The binder covers a surface of the glycine cleavage system H protein from Actinomycetota made up of an acidic loop, several strand residues, and a short helix with the loop that leads into it. The binder is a nanobody (VHH). Every structure and binding outcome described here is computed, and none has been measured.

Target sequence: MIPQDLHYSSDHEWIRPAGPDAAGNGDSDTDTVRIGITDYAQNSLGDIVFVQLPELGTTVATGDALGEVESTKSVSDVFAPVSGTVVARNDALDSTPELVNSDPYGDGWMIEVQLSDPGELSGLLDAAGYAEIVGKG

Starting nanobody: EVQLQASGGGLVQAGGSLRLSCAASRSLSDFLVTGWYRQAPGKQRELVASISRRGKINYPDSVKGRFAISRDNAENTVYLQMNSLKPEDTAVYYCNTFDRLLRQFWGQGTQVTVSS

Numbering is sequential along each chain and follows no antibody scheme. In the starting model, the binder's CDR2 reaches from the target's acidic D29 and D31 to its S116, D117 and P118. CDR1 rests on target D31 and P118, and framework Y37 hydrogen-bonds to target S122. CDR3 lies across target H7, R16, P17, V33, L121 and S122.

Step 1 makes the substitution R53K in CDR2, where the arginine forms salt bridges with target D29 and D31. With R53K, the binder is predicted to hold the target far less firmly. The variant cannot be placed reliably on the target. Since lysine keeps the charge, the result suggests that arginine's broad guanidinium group, with its several hydrogen-bond donors, matters here.

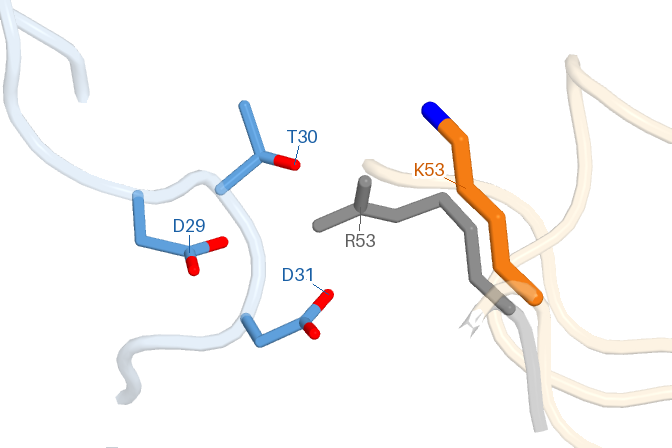
R53K beside target D29, T30 and D31, with the old side chain in gray, the new one in orange and target residues in blue. Here and below, any dashes link polar atoms that lie close in one sampled model; the text counts only contacts that most of the models share.

Step 2 tests L32F in CDR1, replacing a leucine that rests against target D31. For L32F, the model expects binding to fall sharply. No dependable arrangement of the complex emerges. A rigid aromatic ring may fit poorly in the space that leucine occupies.

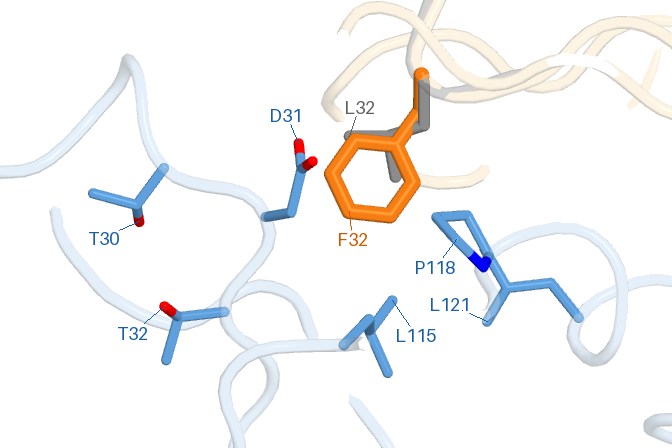
L32F with nearby target residues, including D31, L115, P118 and L121.

Step 3 introduces F98L in CDR3, where the phenylalanine lies against target H7, L121 and S122. The prediction makes F98L a loser for binding by a wide margin. Its contacts are unresolved. Leucine is still hydrophobic, so the size or flat face of the ring may be what suits this patch.

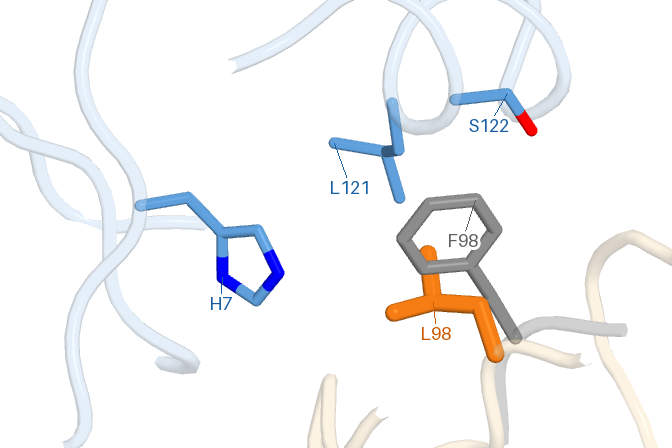
F98L beside target H7, L121 and S122.

Step 4 combines K56R and F98I. Binder K56 lies along target S116 and D117, while F98 meets target H7, L121 and S122. Assessed against the target, the variant shows a large loss in predicted affinity. The model finds no convincing way to dock it. Removal of the ring could account for this, as in step 3, but the effect of K56R cannot be separated.

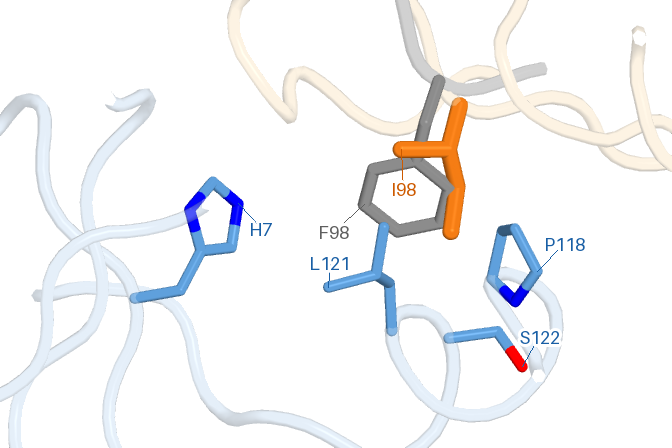
F98I with target H7, P118, L121 and S122.

Step 5 places L32Y at the leucine that touches target D31. The computed reading of L32Y is a large loss in affinity. The bound geometry is uncertain. Tyrosine and phenylalanine both fare badly, which suggests that an aromatic ring is a poor replacement for this leucine, with or without a hydroxyl.

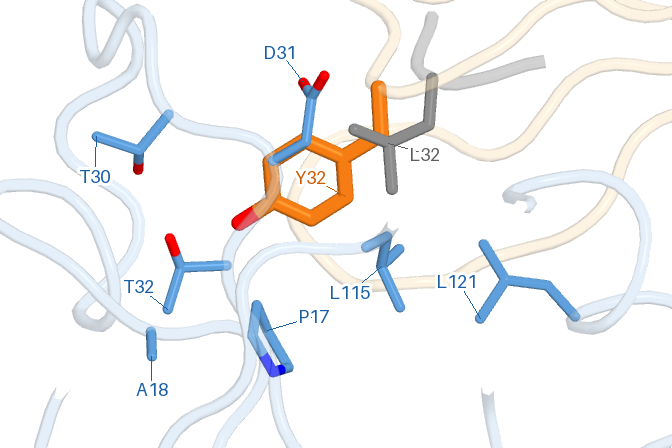
L32Y among target residues including P17, D31, L115 and L121.

Step 6 pairs R53A with L101R. Binder R53 bridges target D29 and D31, whereas L101 in CDR3 only grazes target P17. In terms of predicted binding, the pair is a major setback from the running best. No trustworthy contacts can be assigned. Alanine cannot form salt bridges, a plausible cause given step 1, although the new arginine may also contribute.

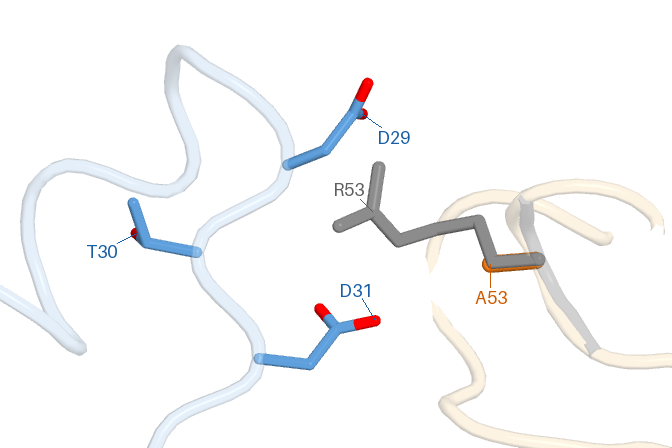
R53A, laid onto the earlier design's pose, beside target D29, T30 and D31.

Step 7 makes L32E and R100K. Binder L32 contacts target D31, and R100 in CDR3 brushes target P17 and G26. With these substitutions, the modelled binder holds the target much less firmly. It has no well-defined position on the surface. A glutamate next to target D31 would be expected to repel it, but a cost from R100K is also possible.

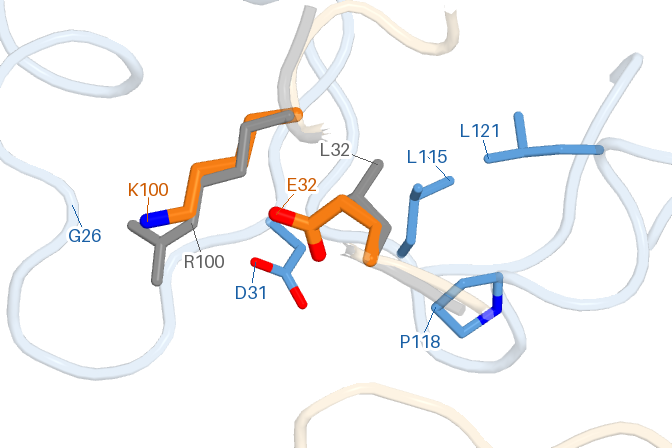
L32E and R100K, laid onto the earlier design's pose, with target G26, D31, L115, P118 and L121.

Step 8 tests V33T in the binder's CDR1, where the valine sits on target P118. For V33T, binding is expected to drop steeply. The model does not settle on a complex. Threonine has nearly the shape of valine but trades a methyl for a hydroxyl, so the proline ring probably favors a nonpolar partner at this position.

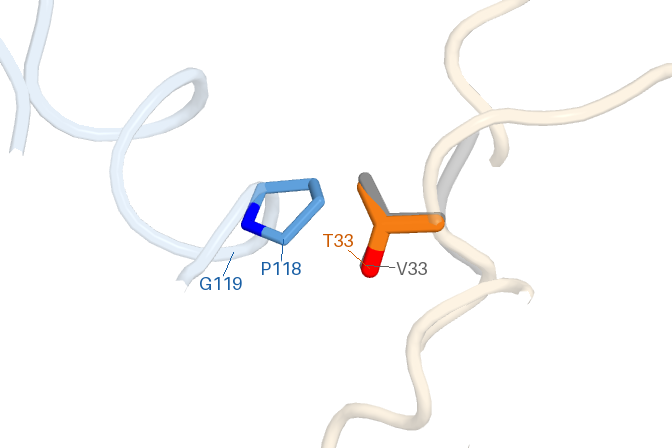
Binder V33T beside target P118 and G119.

Step 9 combines K56R and N58I in CDR2. The lysine touches target S116 and D117, and the asparagine hydrogen-bonds to D117. This pair comes out a heavy loser for predicted binding. Its interface cannot be read with confidence. Isoleucine's side chain cannot supply the hydrogen bond, but K56R is present both here and in step 4, so either substitution could be responsible.

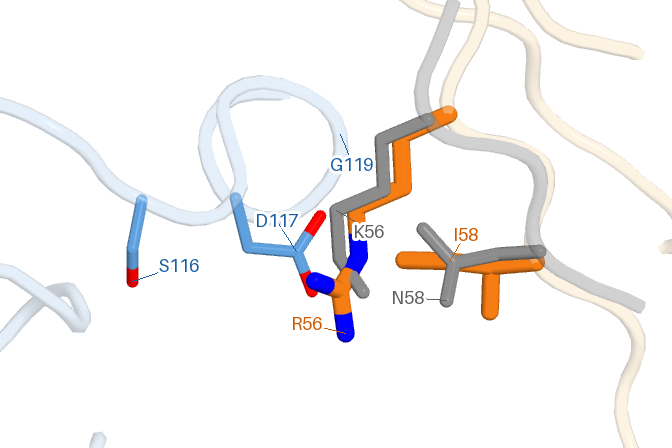
K56R and N58I with target S116, D117 and G119.

Step 10 introduces S52T and R53N. Binder S52 rests on target P118, next to the salt bridges from R53 to target D29 and D31. Modelled against the target, the variant shows a large loss in affinity. No reliable binding mode is found. Asparagine lacks arginine's reach and charge, consistent with the other R53 replacements, and threonine's extra methyl may also crowd the proline.

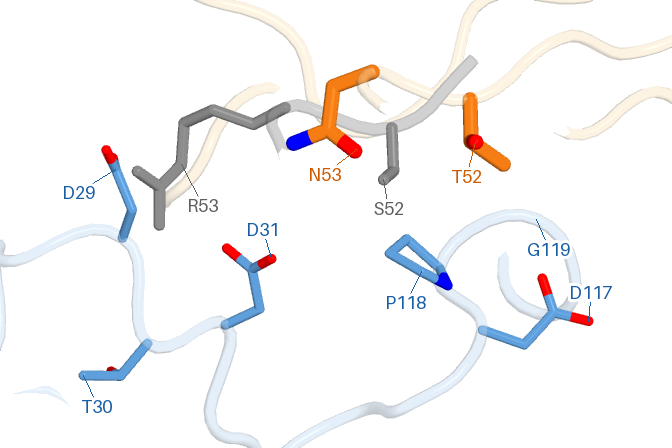
S52T and R53N with target residues including D29, D31, D117 and P118.

Step 11 makes F31L in the binder's CDR1, at a residue with no persistent contact with the target. The computed reading of F31L is a gain in affinity. The leucine makes no lasting contact either, so direct interactions do not explain the gain; an effect on the shape of CDR1 is one possibility. F31L is carried forward, and this variant replaces the starting design as the running best.

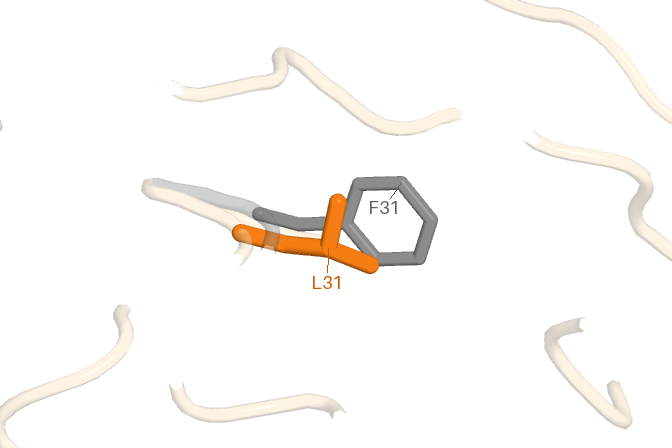
Binder F31L, with no target residue close enough to be drawn.

Step 12 adds R54K and I57P in CDR2. In the running best, R54 forms a salt bridge with target D31, and I57 has no sustained contact with the target. In terms of modelled binding, the pair falls far behind the running best. Its placement on the target is uncertain. Lysine may reproduce the arginine contact poorly, or proline may distort the CDR2 backbone.

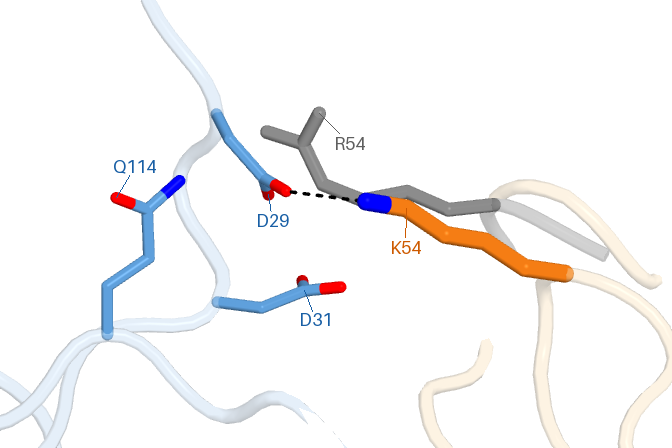
R54K beside target D29, D31 and Q114.

Step 13 adds R54Y and L101M to the F31L design, in which R54 pairs with target D31 and L101 rests on target P17. With R54Y and L101M, the binder is predicted to hold the target far more firmly. Y54 hydrogen-bonds to both the backbone and the side chain of target D31 and lies against D31 and P118, while M101 keeps the contact with P17.

Elsewhere, binder K56 gains a salt bridge with target D117, and binder R100 gains one with target D31 along with a hydrogen bond to the backbone of target T30. Binder F98 loses its contact with target S122. Tyrosine may help by linking the acidic loop to the helix while R100 takes over the charge pairing, but neither substitution is tested alone. Both are carried forward in the new running best.

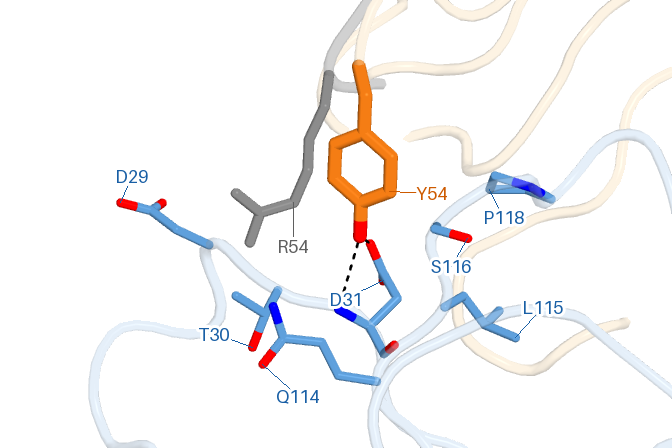
R54Y among target residues including D29, T30, D31 and P118.

Step 14 tests R100E. The arginine now hydrogen-bonds to the backbone of target S28 and T30 and forms a salt bridge with target D31. For R100E, the model expects binding to fall greatly. It yields no credible bound structure. The likely reason is that glutamate cannot donate those hydrogen bonds and brings negative charge to an already acidic loop.

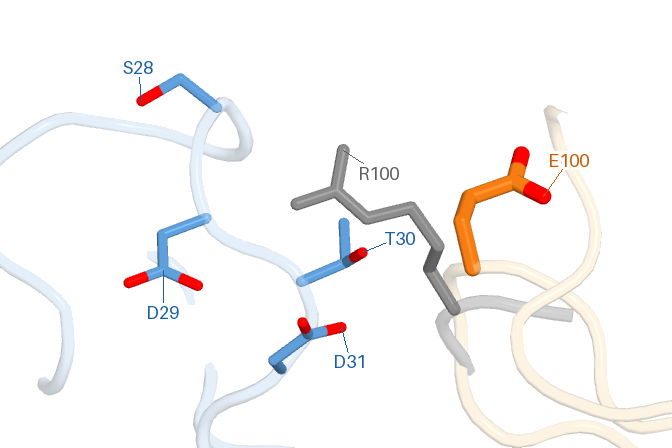
R100E beside target S28, D29, T30 and D31.

Step 15 combines Y54L and N58E. Binder Y54 hydrogen-bonds to target D31 and leans on D31 and P118, while N58 hydrogen-bonds to target D117. The prediction marks the pair as a loser for binding by a large margin. The new contacts cannot be determined. Leucine lacks tyrosine's ring and hydroxyl, and glutamate would face a like charge on D117, so either change could weaken the interface.

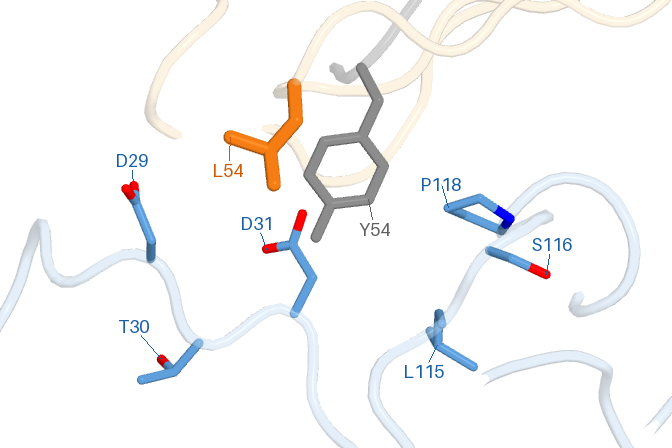
Y54L with target residues including D29, D31, S116 and P118.

Step 16 pairs N58F with L102M. Binder N58 hydrogen-bonds to target D117, and L102 in CDR3 lies against target H7, R16 and P17 while its backbone hydrogen-bonds to H7. Assessed against the target, the variant shows a loss in predicted affinity, though a milder one than the other losses.

F58 makes no lasting contact with the target. M102 keeps the backbone hydrogen bond and touches target I15, R16, P17, V33 and L121. Binder V33 and F98 gain contacts with target G119 and S122, respectively, while binder Y37 and M101 lose theirs with target S122 and P17. The missing hydrogen bond to D117 is a plausible cause, but the shifted packing may also contribute. Neither substitution is kept.

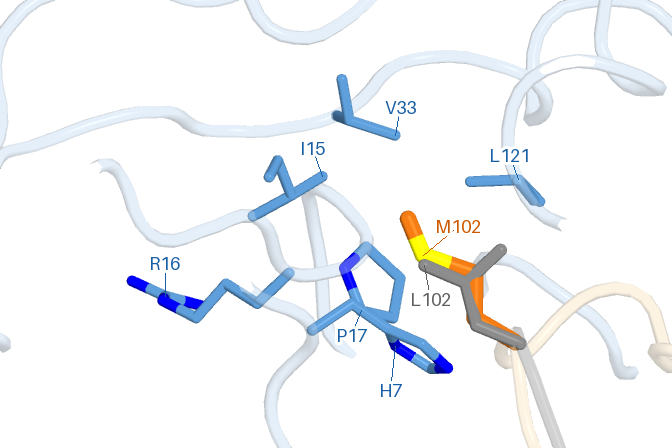
L102M with target H7, I15, R16, P17, V33 and L121.

The best design overall is that of step 13, which carries F31L, R54Y and L101M. It is predicted to bind far better than the starting nanobody, and its interface is modelled with confidence.

Final nanobody: EVQLQASGGGLVQAGGSLRLSCAASRSLSDLLVTGWYRQAPGKQRELVASISRYGKINYPDSVKGRFAISRDNAENTVYLQMNSLKPEDTAVYYCNTFDRMLRQFWGQGTQVTVSS

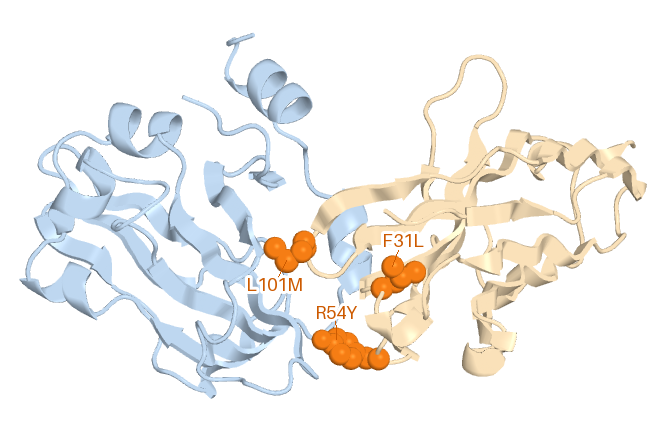
The whole final complex, with the target in pale blue, the binder in pale orange and the side chains changed by F31L, R54Y and L101M as orange spheres.

At the target's acidic loop, from S28 to D31, the predictions favor positive charge and hydrogen-bond donors. Binder R53 and R100 supply salt bridges and bonds to the loop backbone, and Y54 hydrogen-bonds to D31 while reaching target P118. Target D117 is met in a similar way by binder K56 and N58, although these positions are varied only alongside others.

Across the rest of the surface, the predictions favor closely fitted, mostly nonpolar side chains. Binder L32, V33 and the small S52 gather on target P118, aromatic F98 covers target H7 and L121, and Y37 meets target S122. Binder M101 and L102 lie on target P17, with L102 also reaching target H7 and R16. Away from the direct contacts, leucine is preferred to phenylalanine at binder position 31.

The predictions argue against acidic side chains facing the target's aspartates, aromatic rings at binder position 32, a polar group at 33, and removal of the ring at 98. Similar chemistry is no guarantee on this surface, since R53K and V33T are each enough to cause a large loss in predicted binding.